# Fitting a minibinder to a protein adenylyltransferase

A phenylalanine juts from the start of a helix on our target, a protein adenylyltransferase. Around it lie glycines and nonpolar side chains, with a cluster of acidic residues farther along the helix.

Target sequence: MKSLEEIKNILNAHKEELRRRYKVKELGIFGSYVRSKQKEGSDIDILAEFENEMELGGFEYIGLMTDLEDYLRETLNIKPHLASKKHAMASDKWELIKNEVVYVFVETKNANKIEI

Starting binder, a 71-residue helical miniprotein: MEKLIRYIKRFAEFARKYAGDEEIYNLSLRYARELEEKPENGERVVSELAKLFAEHGDPGGIEFLLRVFNQ

Predicted complex (target, then binder):
Amino acid sequence: MKSLEEIKNILNAHKEELRRRYKVKELGIFGSYVRSKQKEGSDIDILAEFENEMELGGFEYIGLMTDLEDYLRETLNIKPHLASKKHAMASDKWELIKNEVVYVFVETKNANKIEI
Amino acid sequence: MEKLIRYIKRFAEFARKYAGDEEIYNLSLRYARELEEKPENGERVVSELAKLFAEHGDPGGIEFLLRVFNQ
């Protein structure tokens, strides 16, 4: 099993490709991996925000989600459960996600939290 | 082909969930089912989907559709 820290390191090593090829603005991890309750075979809950997400056409958006999911599965060797920030914010679980999410990319959000 | 079929099915679910568009949902599922049964119809199905996406102003979707088909 990979730890949260190991997963963050892997994703940061792929940051440029995620941003350039998959249009990823931000990635966050939430759920069992953040709460240290993951088990062998656990899905990883990932929150994704895409560049210009509000301007994406529906078919292109689904294409990006599909490609990103495949990329993360291959890169992490863990099944991702991917949620877009746009749709997560509209859900009744947003307050829980918002309060536990750990953002991955160091250069963008490092100033907010270092005590996790 | 399997990736194209998966993509179309996910698009169908998205159309139903966020737009309530039962016609696009049903049409997209029929395309996916046709490709599962007759993959040789791929070029025609892709052409028809590209026309649908053009009508909805989704050029990025057309580009992605063609890239997936040519893989």
């Amino acid at each position: 099993m990979k730890s949260l820290e190991e997963i963050k390191n892997i994703l940061n090593a792929h940051k440029e490709e995620l941003r350039r090829r998959y249009k990823v603005k931000e990635l966050g991890i939430f759920g069992s991996y953040v709460r240290s309750k993951q088990k062998e075979g656990s899905d990883i809950d990932i929150l994704a925000e895409f560049e210009n997400e509000m301007e994406l056409g529906g078919f292109e958006y689904i294409g990006l989600m599909t490609d990103l999911e495949d990329y993360l599965r291959e890169t992490l060797n863990i099944k991702p459960h991917l949620a877009s920030k746009k749709h997560a914010m509209a859900s009744d679980k947003w307050e829980l996600i918002k309060n536990e999410v750990v953002y991955v990319f160091v250069e963008t959000k490092n100033a907010n939290k270092i005590e996790i | 082909m399997e990736k194209l079929i998966r993509y179309i099915k996910r698009f169908a679910e998205f159309a139903r969930k966020y737009a309530g568009d039962e016609e696009i949902y049903n049409l997209s599922l029929r395309y996916a089912r046709e490709l599962e049964e007759k993959p040789e119809n791929g070029e025609r199905v892709v052409s028809e989907l590209a026309k649908l996406f053009a009508e909805h102003g989704d050029p990025g979707g057309i580009e992605f559709l063609l890239r997936v088909f040519n893989q």

That phenylalanine is target F59, and at the start it touches binder Y7, F11, F53 and L65. The acidic cluster is target D67, E69 and D70. Nothing here has been assayed: all structures and effects on binding are model predictions.

Each trial makes one or more substitutions in the reference, the best binder so far.

## 1. K3->L

Problem: What does K3->L do near the start of binder helix 1?

Solution: Predicted binding is weaker, and the reference stays. K3 has no steady target contact in the starting design, yet the leucine variant cannot be placed reliably. Losing a positive charge near the acidic cluster may matter, but the contacts do not explain the result.

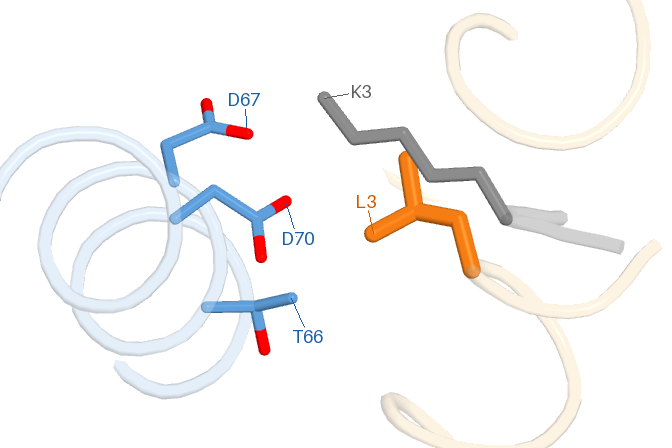
K3->L near target T66, D67 and D70, with the old side chain gray, the new one orange and target residues blue. In every panel, a dashed line is a polar contact in that particular model; a bond that most other predictions lack is treated as absent in the text.

## 2. R6->P

Problem: How does helix 1 respond to R6->P?

Solution: The predicted loss is large, so R6 remains. Arginine forms a salt bridge with target D70, while the variant has no dependable pose. Proline both removes the charge and tends to disrupt helices, and either could be responsible.

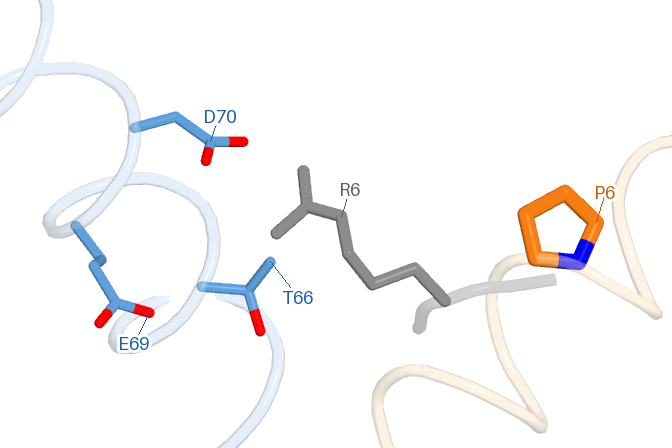
R6->P beside target T66, E69 and D70.

## 3. Y7->F

Problem: What happens when Y7->F removes a hydroxyl from helix 1?

Solution: Predicted binding is much weaker, and Y7 stays. The tyrosine rests against target F59 and G63. Phenylalanine keeps the ring, but the binder's placement becomes uncertain. This suggests a role for the hydroxyl, although it shows no hydrogen bond to the target in this reference.

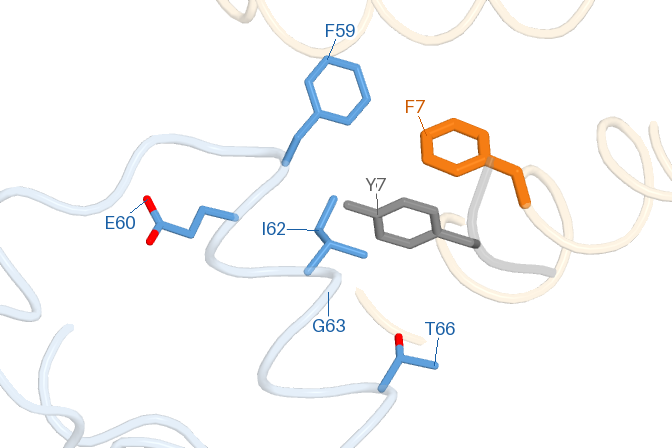
Y7->F with target F59, E60, I62, G63 and T66.

## 4. G61->F

Problem: What comes of adding a ring to helix 4 with G61->F?

Solution: The modelled interface deteriorates sharply, and the variant is dropped. Binder G61 only grazes target F59 and E60, and with phenylalanine no convincing complex emerges. There may be too little room for a large side chain here.

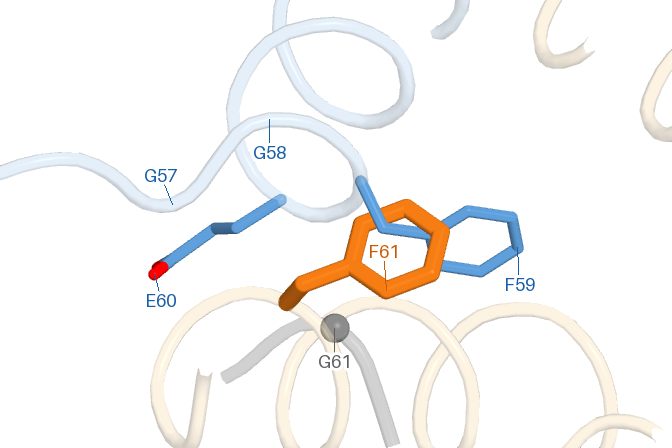
G61->F, laid onto the reference pose, near target G57, G58, F59 and E60.

## 5. Y7->V

Problem: How does a smaller, branched side chain fare in Y7->V?

Solution: It brings a predicted loss, so tyrosine is retained. Valine lacks the ring that lies on target F59 and G63, and the variant's pose is unreliable. Both replacements at this position lack the hydroxyl, but the contacts do not tell us why valine costs less than phenylalanine.

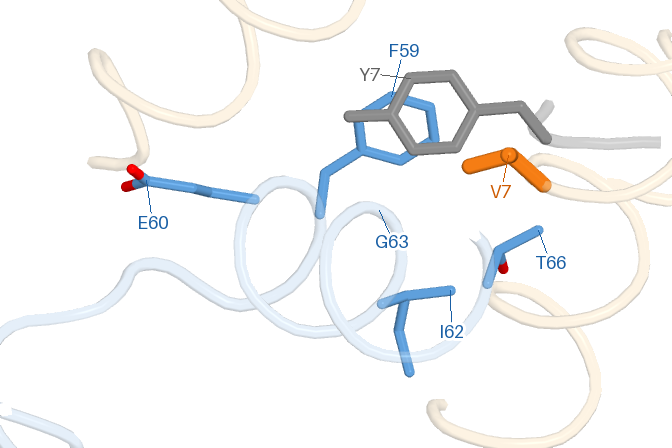
Y7->V among target F59, E60, I62, G63 and T66.

## 6. R6->L/G60->N

Problem: What is the effect of R6->L/G60->N, in helices 1 and 4?

Solution: Predicted binding is far weaker, and neither is kept. Leucine cannot reproduce the salt bridge from binder R6 to target D70, and asparagine adds bulk where binder G60 brushes target E60. With two substitutions and no trustworthy pose, the cost cannot be assigned to either.

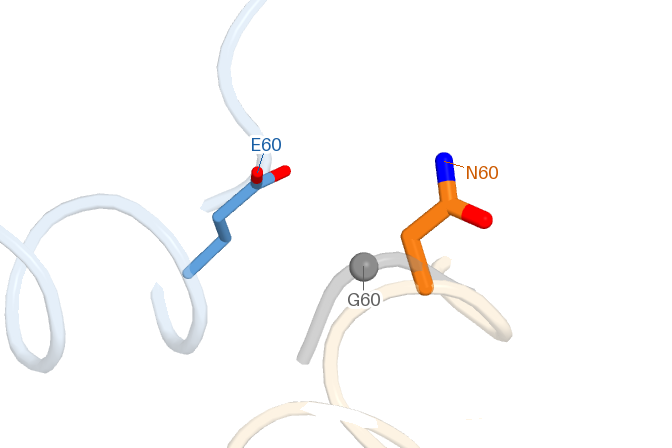
G60->N, overlaid on the reference pose, beside target E60.

## 7. F53->D

Problem: What does F53->D do in helix 3?

Solution: The modelled interface deteriorates, leaving the reference unchanged. Binder F53 sits against target F59, whereas the aspartate variant has no clear docking position. A short, charged side chain is probably a poor neighbour for that nonpolar ring.

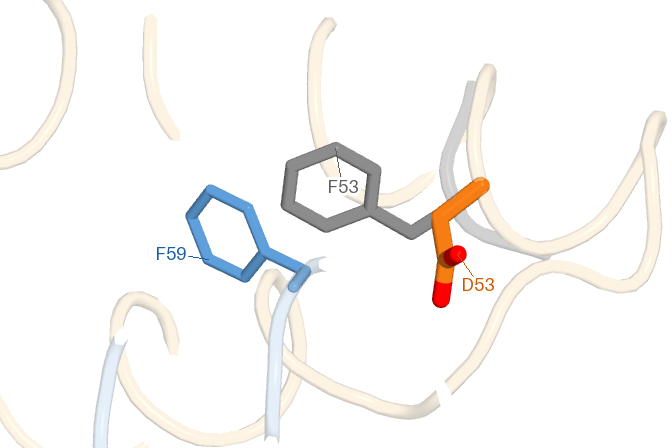
F53->D, placed on the reference pose, next to target F59.

## 8. R10->K/H56->Y

Problem: What follows from R10->K/H56->Y, in helices 1 and 3?

Solution: Predicted binding is stronger, and both substitutions enter the reference. Binder R10 touches and hydrogen-bonds to target T66 and forms a salt bridge with E69. Lysine keeps the bridge and leans on target I62 instead. Binder H56 has no lasting target contact, but tyrosine reaches F59.

Elsewhere, binder K3 gains contact with target T66 and a salt bridge to D70. Binder D58 now presses against target F59, while binder Y7 and L65 lose their packing on it. A new aromatic partner for F59 is a plausible benefit, but neither substitution is tested alone.

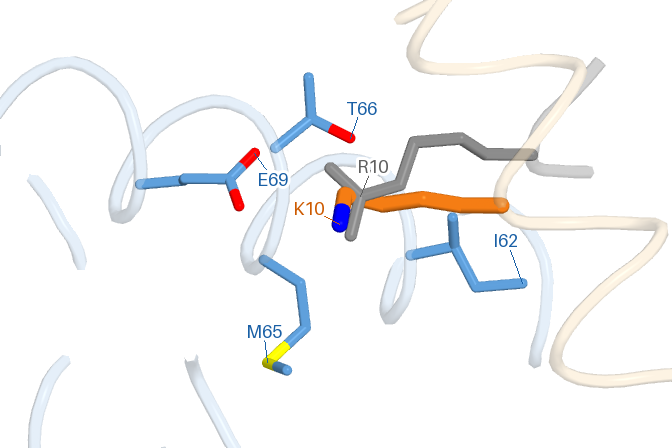
R10->K with target I62, M65, T66 and E69.

## 9. F11->Y

Problem: What happens when F11->Y adds a hydroxyl to helix 1?

Solution: The result is a predicted loss, and the variant is set aside. Phenylalanine contacts target F59 and I62, while tyrosine contacts G58 and F59. Binder Y7 gains contacts with target F59 and D67, including a hydrogen bond to the latter, but binder K3 loses its hold on T66, D67 and D70. The added hydroxyl may suit this nonpolar spot poorly and shift the helix.

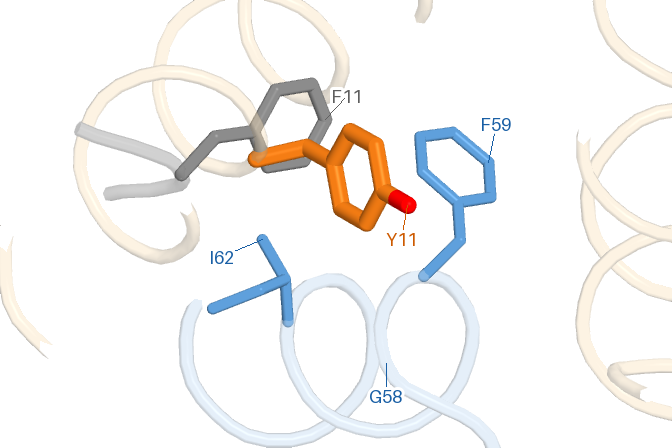
F11->Y beside target G58, F59 and I62.

## 10. K3->S/K10->T

Problem: How does helix 1 fare with two short polar side chains, K3->S/K10->T?

Solution: Predicted binding is much weaker, so both lysines stay. In the reference, binder K3 forms salt bridges with target D67 and D70, and K10 pairs with E69 while touching I62. The variant cannot be positioned with confidence. Lost charge and reach are likely causes, though each position's share is unknown.

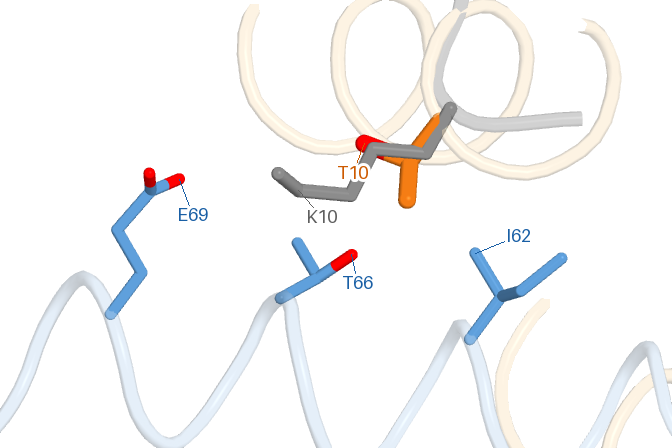
K10->T, superimposed on the reference pose, near target I62, T66 and E69.

## 11. F64->Y

Problem: What happens when F64->Y adds a hydroxyl to helix 4?

Solution: The modelled interface improves, and Y64 joins the reference. Phenylalanine lies against target G63, T66 and D67. Tyrosine keeps the G63 and D67 contacts and adds hydrogen bonds to D67 and the backbone of G63. Glycine leaves the target's backbone accessible, so the gain probably comes from a hydroxyl finding partners where the ring already fits.

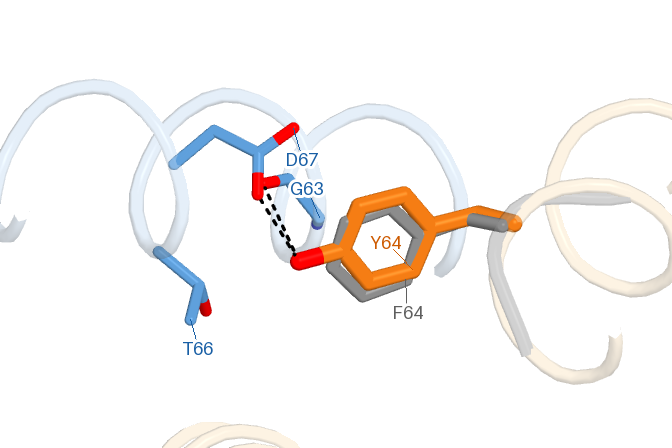
F64->Y with target G63, T66 and D67.

## 12. K3->Y

Problem: What does an aromatic side chain do early in helix 1, with K3->Y?

Solution: A large predicted loss follows, and K3 is retained. The lysine touches target T66 and pairs with D67 and D70, while the tyrosine variant has no reliable pose. As with leucine in trial 1, a neutral replacement fares worse, suggesting that positive charge matters here.

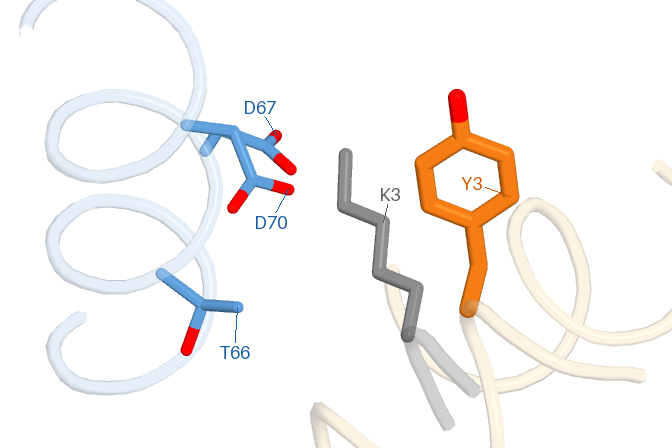
K3->Y near target T66, D67 and D70.

## 13. R6->N/K10->T

Problem: How does R6->N/K10->T in helix 1 affect the complex?

Solution: The modelled interface deteriorates greatly, and the pair is discarded. Asparagine loses the salt bridge to target D70 and finds no steady partner. Threonine keeps target I62 but gives up lysine's contacts with M65 and T66 and its bridge to E69. Binder K3 also loses target T66, and binder F14 loses M65. Short, neutral side chains seem unable to span the gap to the acids, though their effects are not separated.

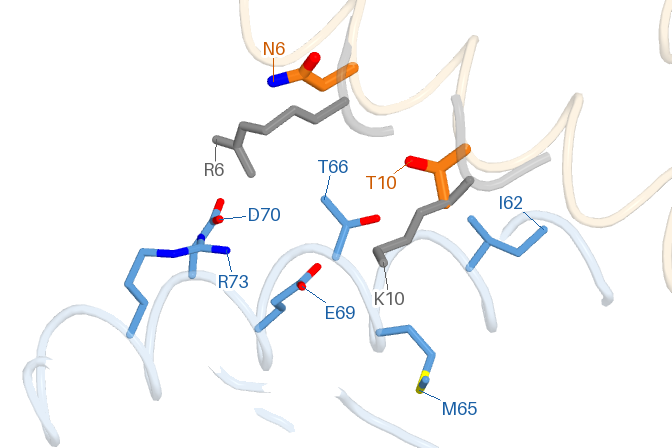
R6->N/K10->T with target I62, M65, T66, E69, D70 and R73.

## 14. F11->I

Problem: What comes of trading a ring for a branched chain in helix 1, with F11->I?

Solution: There is a predicted gain, and I11 is carried forward. Isoleucine touches target F59 and I62 just as phenylalanine does, and binder K3 loses its contact with T66, so the contacts do not explain the gain. A compact nonpolar side chain may simply fit better, which would agree with the loss for the larger, more polar tyrosine.

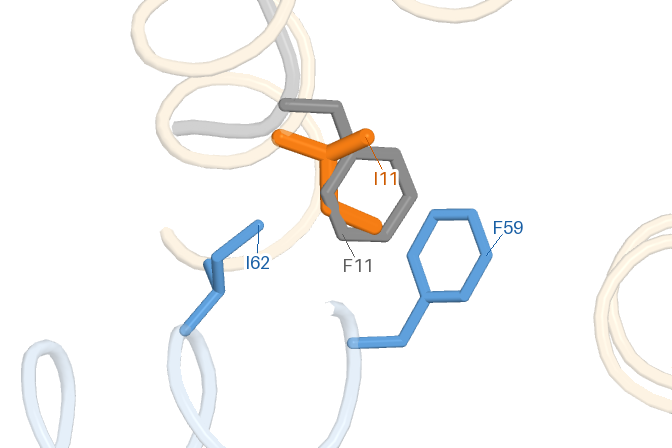
F11->I beside target F59 and I62.

## 15. K10->F/Y56->W

Problem: What is the effect of K10->F/Y56->W, in helices 1 and 3?

Solution: Predicted binding is weaker, and the reference holds. Phenylalanine touches target I62, T66 and E69, but lacks lysine's M65 contact and its salt bridge to E69. Tryptophan meets target F59 as tyrosine does, and binder K3 regains T66. The missing bridge is a reasonable suspect, although the bulkier tryptophan could also contribute.

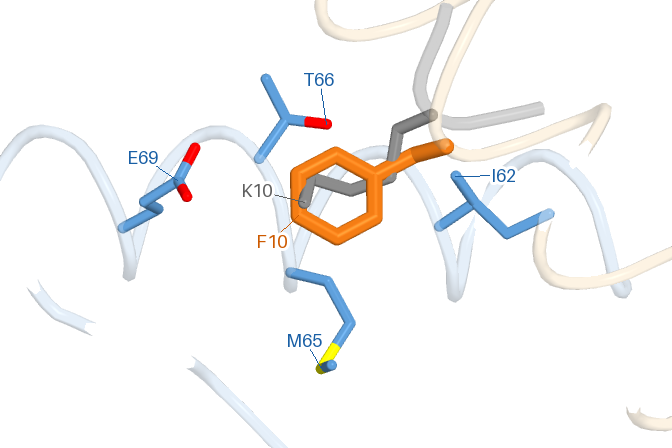
K10->F among target I62, M65, T66 and E69.

## 16. F53->R/R67->V

Problem: What does F53->R/R67->V do in helices 3 and 4?

Solution: The predicted loss is large, and neither is adopted. Arginine at binder position 53 still touches target F59, and binder position 67 has no steady target contact before or after. Packing around F59 changes, however: binder L49 and L65 gain it, while Y56 and D58 lose it. Binder K10 also loses target M65. Charge beside F59 may be unfavourable, as trial 7 suggests, but an effect of R67->V cannot be excluded.

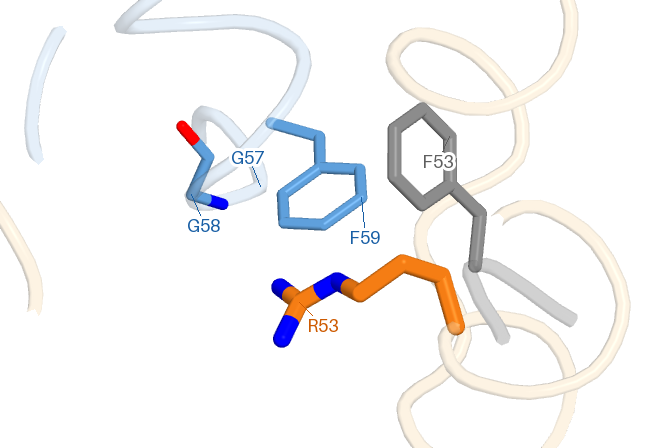
F53->R near target G57, G58 and F59.

## What this target wants from a binder

The best design is the reference from trial 14, carrying R10->K/F11->I/H56->Y/F64->Y. Its predicted binding is much stronger than that of the start, and its interface is modelled with confidence.

Final sequence: MEKLIRYIKKIAEFARKYAGDEEIYNLSLRYARELEEKPENGERVVSELAKLFAEYGDPGGIEYLLRVFNQ

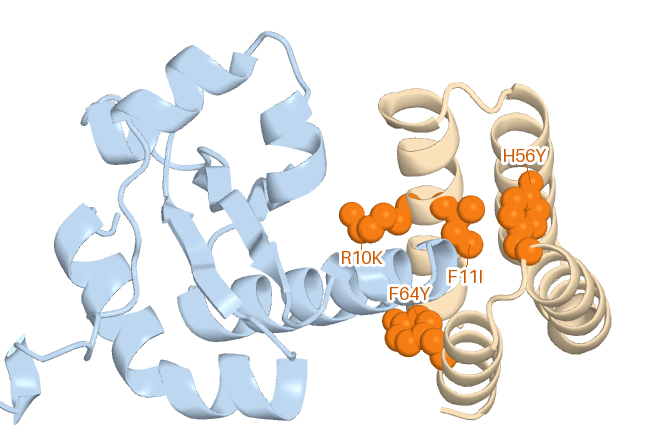
The whole final complex, with the target pale blue, the binder pale orange and side chains that differ from the start as orange spheres.

The predictions favor a largely nonpolar surround for target F59, supplied by binder I11, F53 and Y56. At position 11, which also meets target I62, isoleucine is preferred to phenylalanine, and phenylalanine to tyrosine. Binder F14 and Y18 extend the interface to target H87, and binder D58 hydrogen-bonds to the backbone of target G58 and F59, though no trial varies those binder positions.

Opposite the acidic cluster, the predictions favor long, positive side chains: binder K3, R6 and K10 pair with target D67, D70 and E69, respectively. They also favor tyrosine where its hydroxyl has a partner. In the final model, binder Y7 hydrogen-bonds to the backbone of target F59, and Y64 to target D67 and the backbone of G63.

The modelled losses argue against neutralizing those positive residues, putting proline in helix 1, replacing Y7, placing a charge at binder position 53 or adding a bulky ring at binder position 61. The advice for binder positions 10 and 56 is less certain, because they change only in paired substitutions.